# A nanobody against a Rhizobium response regulator

Arginine poses a chemical problem for a binder: its tip carries a positive charge, while its stem is hydrocarbon. A site that mixes arginines with leucines can therefore be approached with acidic or nonpolar side chains. Here that site belongs to a Rhizobium response regulator with CheY-like receiver, AAA-type ATPase and DNA-binding domains, and the sequence shown may cover just one domain.

Target: MGKLDRNAITILIVDDELSVRMALRAELEDAAMTVIEARNATEALRELEANMNIEAVLSDIRMPGGFDGVALARLVERRWPFVRILLTSGERAVSDRDLPSGTRYIAKPYESRQVVATIRGMVRGYA

Starting nanobody: EVQLVESGGGVVQPGGSLRLSCVASRITSPLKYMAWYRQTPGNQRDWLATITIDGDAVYADSVKGRFTVSRDNAKNTVYLQMNSLRPEDTALYYCRDDLGDYWGQGTLVTVSS

Here is the predicted structure of the unmutated complex.
């Protein structure tokens, strides 16, 4: 438990679609990550306030009600500066220069291995 | 249980300004995230802005540059300054405690000639 726990990443996934969250959970757990889920930005904030072990957030940019992943990333940068954020979108590329510090972007469609590798690089410091 | 009361709504001409207030009461600790939403008939509530206890704010794209949220923690009050108002800003405006999921009753803003 102890040594493996130090290598496990706790990740919060944020997406309003159950099928997307189920697929992401399966892939991330296969990569030995601990997964917490939220359906929107407000639920994500609740999980971040409740779970100090969260090291990364994977969020879709577009979410119902208008509270989007970029706005969430800006709040996370201010409140939890060590939490890393990976944003996903299918409609348009977002420049890394427009994103908060500690935030990166992957365009849909993406491969599960790419997401896992990107999260590990962001959390563990690999380039 | 948290109580939120909005005020400052009214009728204004296009291009005008209004300032909304939301006072929080029955609280045991400062509210970490206070937010503004609006709703037109037949539609779900749209998020406009969220402000943290430290005064950091994020905005929906539809209102950036026109709306400014601020708060006065000594008064447990959050404000929404609305400038350059347009007819499409006509809505019922709600204050929300996002973490506690408490809503105010709303204050009506009407933008018409």
């Amino acid at each position: 438990m102890g040594k493996l726990d130090r290598n496990a990443i706790t990740i919060l996934i944020v997406d309003d679609e159950l099928s997307v969250r189920m697929a992401l959970r399966a892939e991330l757990e296969d990569a030995a990550m601990t997964v917490i889920e939220a359906r929107n930005a407000t639920e994500a904030l609740r999980e971040l306030e409740a779970n100090m072990n969260i090291e990364a957030v994977l969020s879709d940019i577009r979410m119902p009600g208008g509270f989007d992943g970029v706005a969430l990333a800006r709040l996370v940068e201010r409140r939890w500066p060590f939490v890393r954020i990976l944003l996903t979108s299918g409609e348009r590329a977002v420049s890394d220069r427009d994103l908060p510090s500690g935030t990166r972007y992957i365009a849909k469609p993406y491969e599960s291995r790419q997401v896992v590798a990107t999260i590990r690089g962001m959390v563990r410091g690999y380039a | 249980e948290v109580q939120l009361v909005e005020s400052g709504g009214g009728v204004v001409q296009p291009g005008g300004s209004l300032r909304l207030s939301c006072v929080a009461s029955r609280i045991t600790s400062p509210l970490k995230y206070m937010a503004w939403y609006r709703q037109t008939p037949g539609n779900q509530r749209d998020w406009l802005a969220t402000i943290t206890i430290d005064g950091d704010a994020v905005y929906a794209d539809s209102v950036k540059g026109r709306f400014t949220v601020s708060r006065d923690n000594a008064k447990n009050t959050v404000y929404l300054q609305m400038n350059s108002l347009r007819p499409e800003d006509t809505a019922l405006y709600y204050c929300r405690d996002d973490l506690g999921d408490y809503w105010g009753q709303g204050t009506l803003v009407t933008v018409s000639s």

Numbering runs sequentially along each chain and follows no antibody scheme. All structures and effects on binding come from computation, not experiment.

The target presents Thr42, Leu45, Arg46 and Glu49 on one helix, Ala71, Arg74, Leu75, Arg78 and Arg79 on another, and a loop containing Gly65 to Phe67. Mutations are always in the nanobody, and each variant is compared with the parent, the best design so far.

## CDR2 and CDR3 against the helices

What does I53V+L99I do?

Prediction: The variant outperforms the parent in silico and replaces it. In CDR2, Ile53 grazes target Arg79, whereas the shorter valine has no lasting contact. In CDR3, Ile99 keeps leucine's contacts with target Leu45 and Arg46, although binder Asp98 loses a backbone hydrogen bond to Arg46. These contacts do not explain the gain.

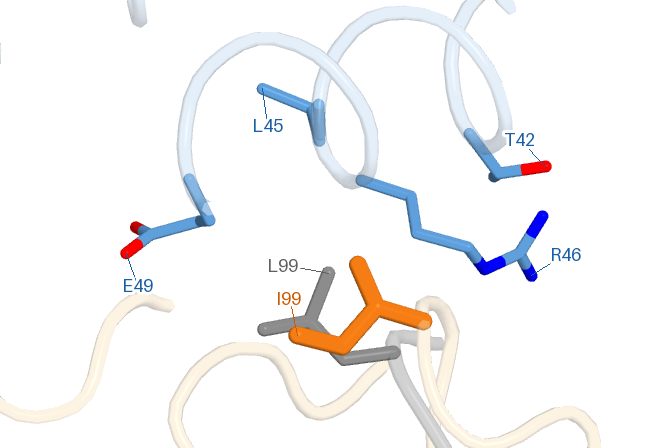
L99I beside target Thr42, Leu45, Arg46 and Glu49, with the old side chain gray, the new one orange and target residues blue. Here and below, any dashes link polar atoms that lie close in one sampled model; some don't hold up in repeat predictions, and the text doesn't count them.

How does T52S+D98L fare?

Prediction: It underperforms by a wide margin in silico. In the parent, Thr52 of CDR2 brushes target Leu75, and Asp98 of CDR3 rests on target Thr42. Serine removes a methyl group and leucine removes a charge, but the variant cannot be placed reliably, so the cause stays open.

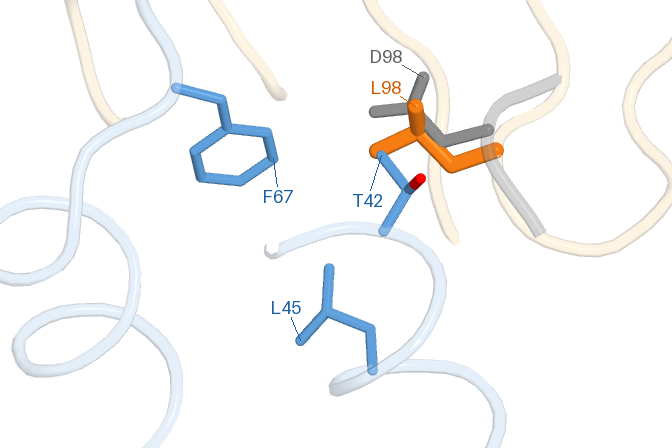
D98L laid onto the parent's pose, near target Thr42, Leu45 and Phe67.

What follows from D56G+D101G?

Prediction: The pair heavily underperforms in silico. The parent's Asp56, in CDR2, lies against target Arg78, and its Asp101, in CDR3, just reaches target Arg46. No dependable complex emerges. Glycines may both remove contact and loosen the loops.

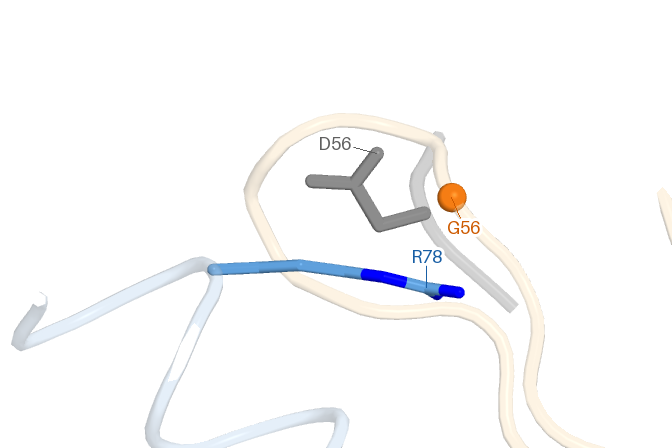
D56G laid onto the parent's pose, near target Arg78.

What happens with D56Y?

Prediction: Tyrosine outperforms aspartate in silico, and this variant becomes the parent. Where Asp56 meets only target Arg78, the ring spreads across Arg74, Leu75 and Arg78. A broad aromatic face plausibly suits a leucine flanked by arginine stems. Binder Asp54 also gains a salt bridge to Arg78, and Asp98 recovers its backbone hydrogen bond to Arg46.

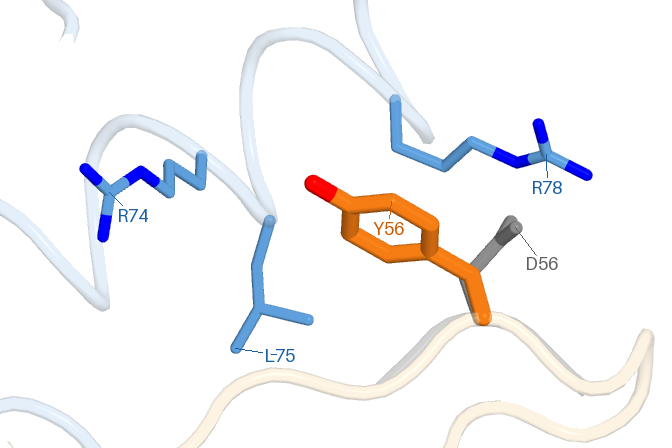
D56Y with target Arg74, Leu75 and Arg78.

How does T52L+D98L compare?

Prediction: This combination outperforms the parent in silico and is carried forward. Leu52 settles against target Leu75 and Arg78, extending threonine's faint contact. Leu98 retains aspartate's contact with Thr42 and backbone hydrogen bond to Arg46.

Elsewhere, binder Thr50 reaches Leu75, Asp101 forms a salt bridge with Arg46, and Ile99 leaves Leu45. Added nonpolar coverage may help, but neither mutation can take sole credit. D98L also appeared in the much weaker prediction for T52S+D98L, so its context evidently matters.

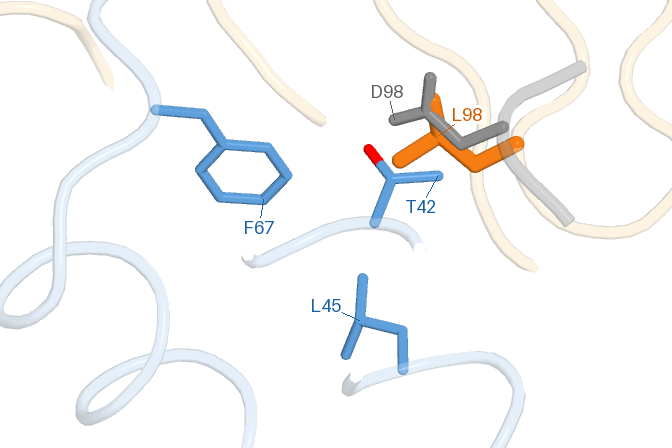
D98L with target Thr42, Leu45 and Phe67.

## Around the target's arginines

What is the effect of Y56D+V58F?

Prediction: In silico, the variant underperforms severely. Asp56 forms a salt bridge with target Arg78 but gives up tyrosine's contact with Leu75. Phe58, also in CDR2, trades valine's contact with Ala71 for one with Arg78. Binder Thr50 leaves Leu75 and Leu52 leaves Arg78, suggesting that a neighboring ring cannot stand in for Tyr56.

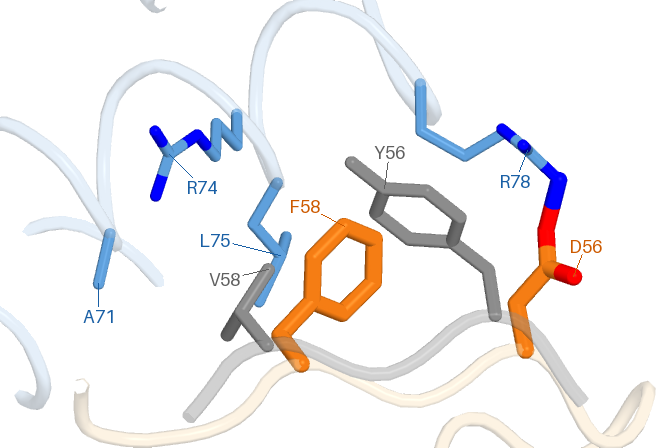
V58F and Y56D with target Ala71, Arg74, Leu75 and Arg78.

Where does Y56R+R96Y lead?

Prediction: It greatly underperforms in silico, with no trustworthy placement on the target. R96Y removes a CDR3 positive charge near target Arg46, while Y56R puts one where the ring covered Leu75 and Arg78. Repulsion at position 56 is a reasonable but unproven explanation.

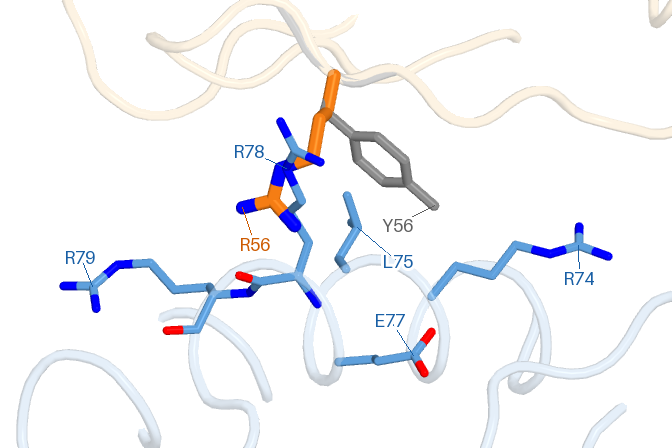
Y56R laid onto the parent's pose, near target Arg74, Leu75, Glu77, Arg78 and Arg79.

What does D101Y change?

Prediction: The tyrosine variant underperforms in silico. Tyr101 still lies against target Arg46, but a hydrogen bond replaces aspartate's salt bridge. Charge pairing appears more useful here than a larger, neutral side chain.

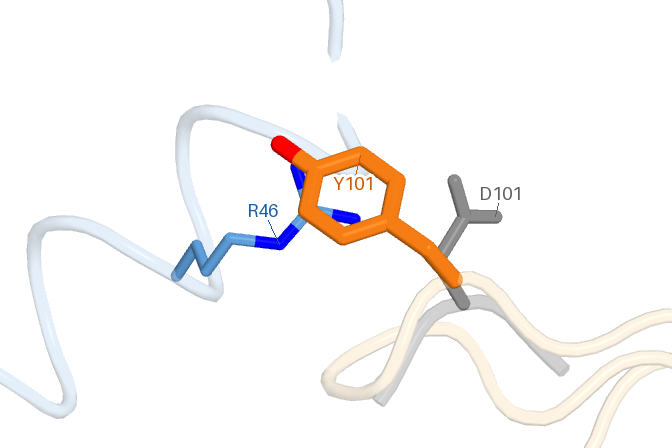
D101Y with target Arg46.

How does L52D perform?

Prediction: It roughly ties with the parent in silico and is not adopted. Leucine's nonpolar contacts with target Leu75 and Arg78 give way to salt bridges with Arg78 and Arg79. Binder Asp54 switches its own bridge from Arg78 to Arg79. The electrostatic gains may offset the lost packing.

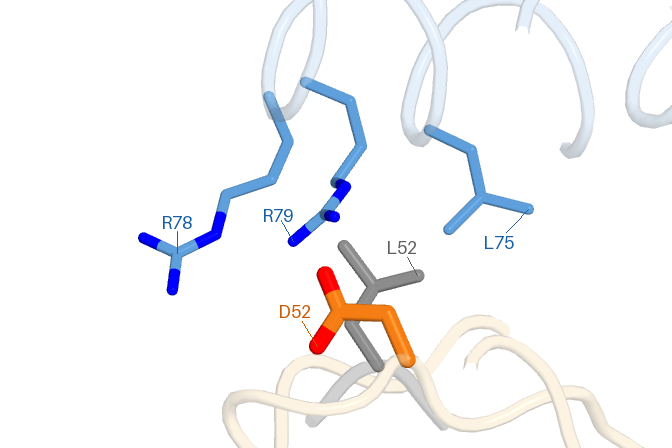
L52D with target Leu75, Arg78 and Arg79.

What comes of D54L+Y56W?

Prediction: Together they underperform in silico. Leu54 loses aspartate's salt bridge to target Arg78 and finds no stable partner. Trp56 keeps tyrosine's contacts with Leu75 and Arg78 and also touches Arg74, while binder Leu52 slips off Arg78. The missing bridge could explain the drop, but tryptophan is not tested separately.

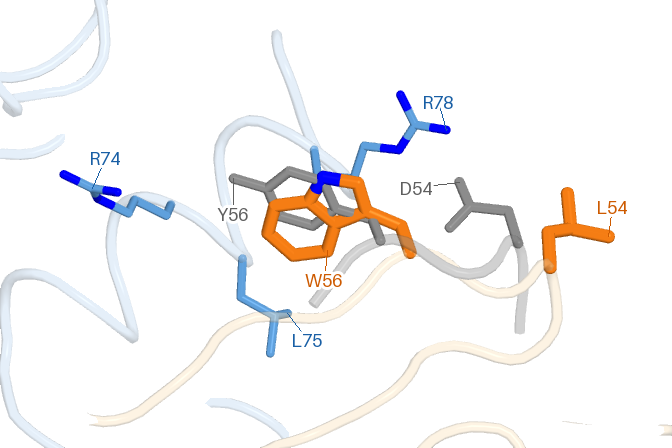
Y56W and D54L with target Arg74, Leu75 and Arg78.

## The Leu75 and Arg46 patches

What is the result of Y56D+L98D?

Prediction: Restoring both starting residues gives a variant that sharply underperforms in silico. Asp56 pairs with target Arg78 but does not cover Leu75, and Asp98 makes the same contacts as leucine. Binder Leu52 and Asp54 lose their interactions with Arg78, and Asp101 loses packing against Arg46.

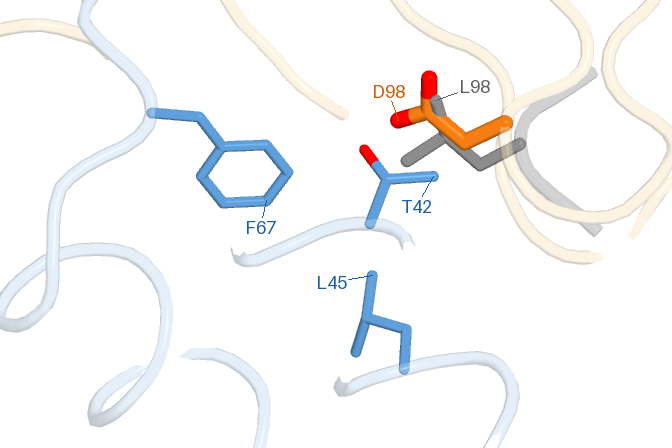
L98D with target Thr42, Leu45 and Phe67.

How does L52V+R96F fare?

Prediction: The two designs are about level in silico, so the parent stays. Val52 only skims target Leu75 and Arg79, where leucine rests on Leu75 and Arg78. Phe96 removes the like charge near Arg46 and meets Thr42. Binder Leu98 also reaches Leu45 and Ile99 reaches Glu49, without a net predicted benefit.

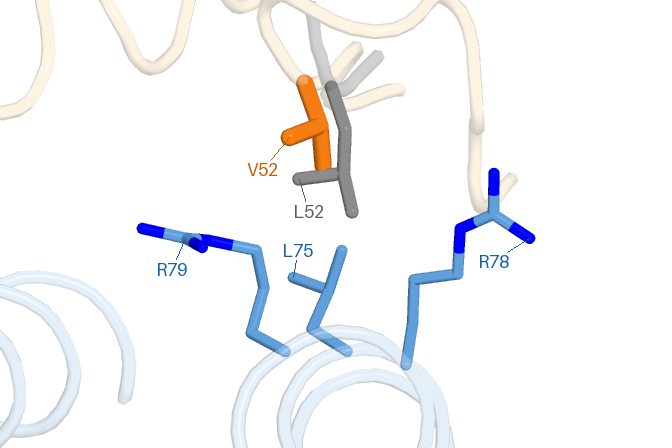
L52V with target Leu75, Arg78 and Arg79.

What does Y56D do alone?

Prediction: This single mutation underperforms markedly in silico. Asp56 touches target Arg78 and forms a salt bridge with it, yet the ring's contact with Leu75 disappears, as does binder Leu52's contact with Arg78. Aromatic coverage seems worth much more than charge pairing here. Y56D could thus account for the losses in the earlier pairs containing it.

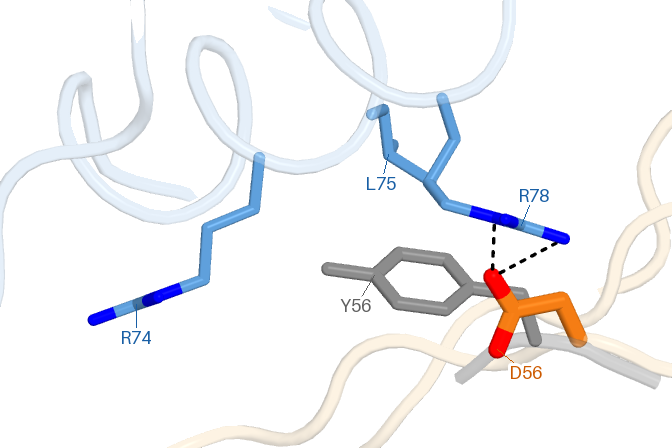
Y56D with target Arg74, Leu75 and Arg78.

What happens with L52V+I99R?

Prediction: A large drop follows, with the variant underperforming in silico. Val52 again makes only glancing contacts, and binder Thr50 leaves target Leu75. Arg99 merely brushes Arg46 and Glu49, whereas isoleucine sits against Arg46. Since L52V was tolerated alongside R96F, the new positive charge beside Arg46 is the likelier cause.

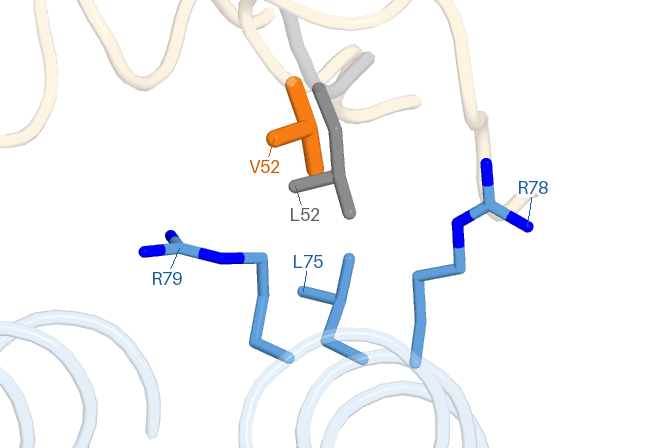
L52V with target Leu75, Arg78 and Arg79.

How does Y56D+L98N compare?

Prediction: It underperforms substantially in silico. Asp56 again exchanges contact with target Leu75 for a salt bridge to Arg78. Asn98 hydrogen bonds to Thr42, losing leucine's packing there and the backbone bond to Arg46. Because Y56D alone causes a large drop, asparagine's share is unknown.

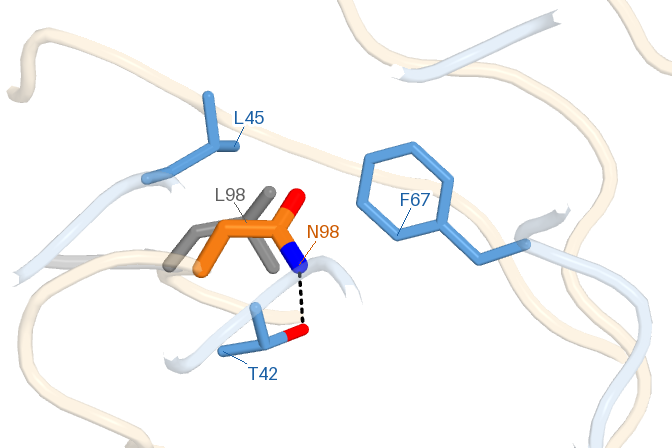
L98N with target Thr42, Leu45 and Phe67.

What follows from D54Y+I99D?

Prediction: The parent far outperforms this variant in silico. Tyr54 forfeits the salt bridge with target Arg78 and makes no persistent contact. Asp99 replaces isoleucine's packing against Arg46 with a backbone hydrogen bond and forms no salt bridge, despite its opposite charge. Either loss could contribute.

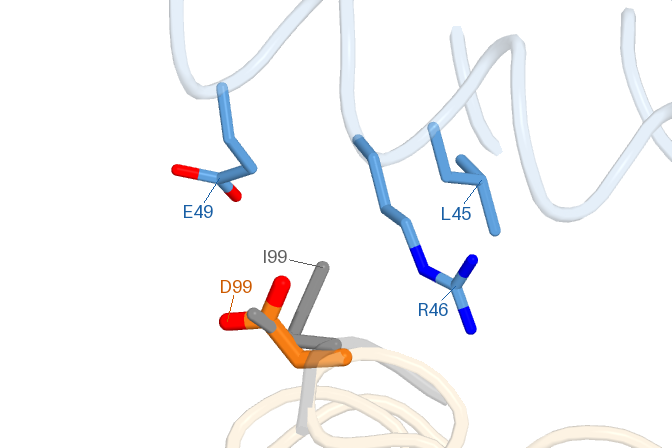
I99D with target Leu45, Arg46 and Glu49.

## CDR1 and CDR2 across the site

What does Y33G+Y56F do?

Prediction: The variant strongly underperforms in silico and yields no reliable binding arrangement. The parent's Tyr33, in CDR1, lies against target Leu45 and Glu49 and hydrogen bonds to Glu49. Glycine removes that whole side chain, whereas Phe56 removes only a hydroxyl from the ring facing Leu75 and Arg78. Y33G is the more plausible cause, though it is not isolated.

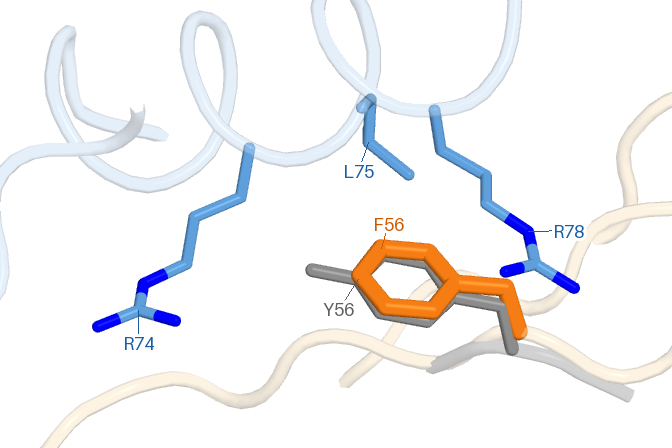
Y56F laid onto the parent's pose, near target Arg74, Leu75 and Arg78.

What is the effect of L52V alone?

Prediction: Performance in silico is essentially unchanged, and the parent is retained. Val52 rests against target Arg79 instead of Leu75 and Arg78. As with L52D, leucine's particular contacts appear replaceable. This also strengthens the inference that Arg99 drives the loss in L52V+I99R.

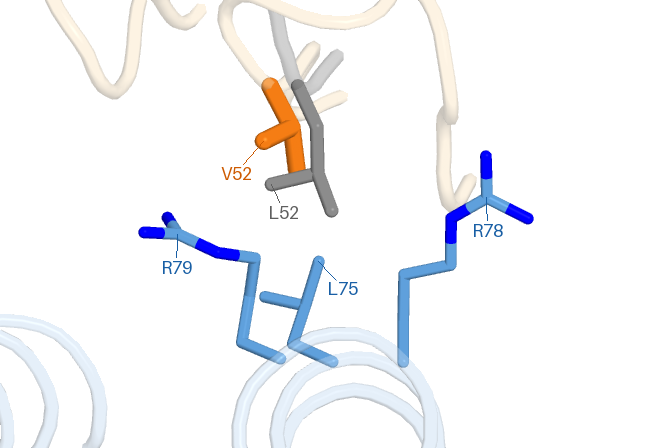
L52V with target Leu75, Arg78 and Arg79.

## The whole interface

The best design carries T52L+I53V+D56Y+D98L+L99I. It far outperforms the starting nanobody in silico, and its interface is predicted with confidence.

Final nanobody: EVQLVESGGGVVQPGGSLRLSCVASRITSPLKYMAWYRQTPGNQRDWLATILVDGYAVYADSVKGRFTVSRDNAKNTVYLQMNSLRPEDTALYYCRDLIGDYWGQGTLVTVSS

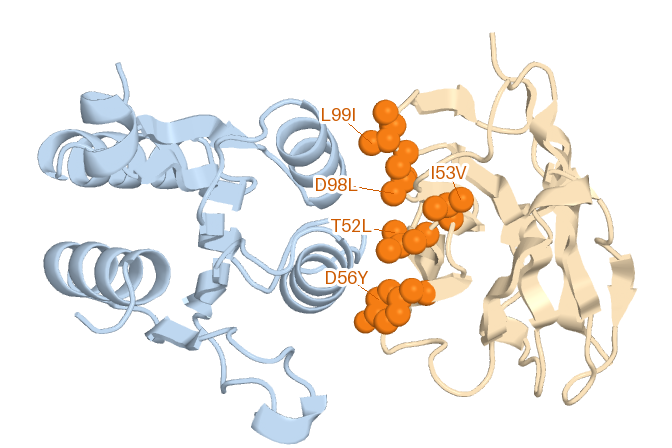
The final complex, with the target pale blue, the binder pale orange and side chains that differ from the start as orange spheres.

The predictions most clearly favor an aromatic side chain at binder position 56, with tyrosine covering target Leu75 and Arg78. Binder Thr50, Leu52 and Val58 surround it, although position 52 accepts valine or aspartate about equally well. Acidic residues are favored at 101, opposite Arg46, and probably at 54, opposite Arg78, though the latter rests on paired mutations.

In CDR3, the predictions lean toward nonpolar residues at 98 and 99, against target Thr42 and Arg46, without isolating either. Binder Tyr33 appears worth keeping against Leu45 and Glu49. Lys32, salt-bridged to Glu49, and framework Trp47, against the target's Gly65 to Phe67 loop and Ala71, also support the modelled interface but are never varied.

The predictions argue against aspartate at 56 and tyrosine at 101, and more tentatively against arginine at 56, either charge at 99, bulky neutral residues at 54 and glycine at 33. Overall, they favor covering the target's leucines and arginine stems while placing acidic groups where they reach the charged tips without displacing that cover.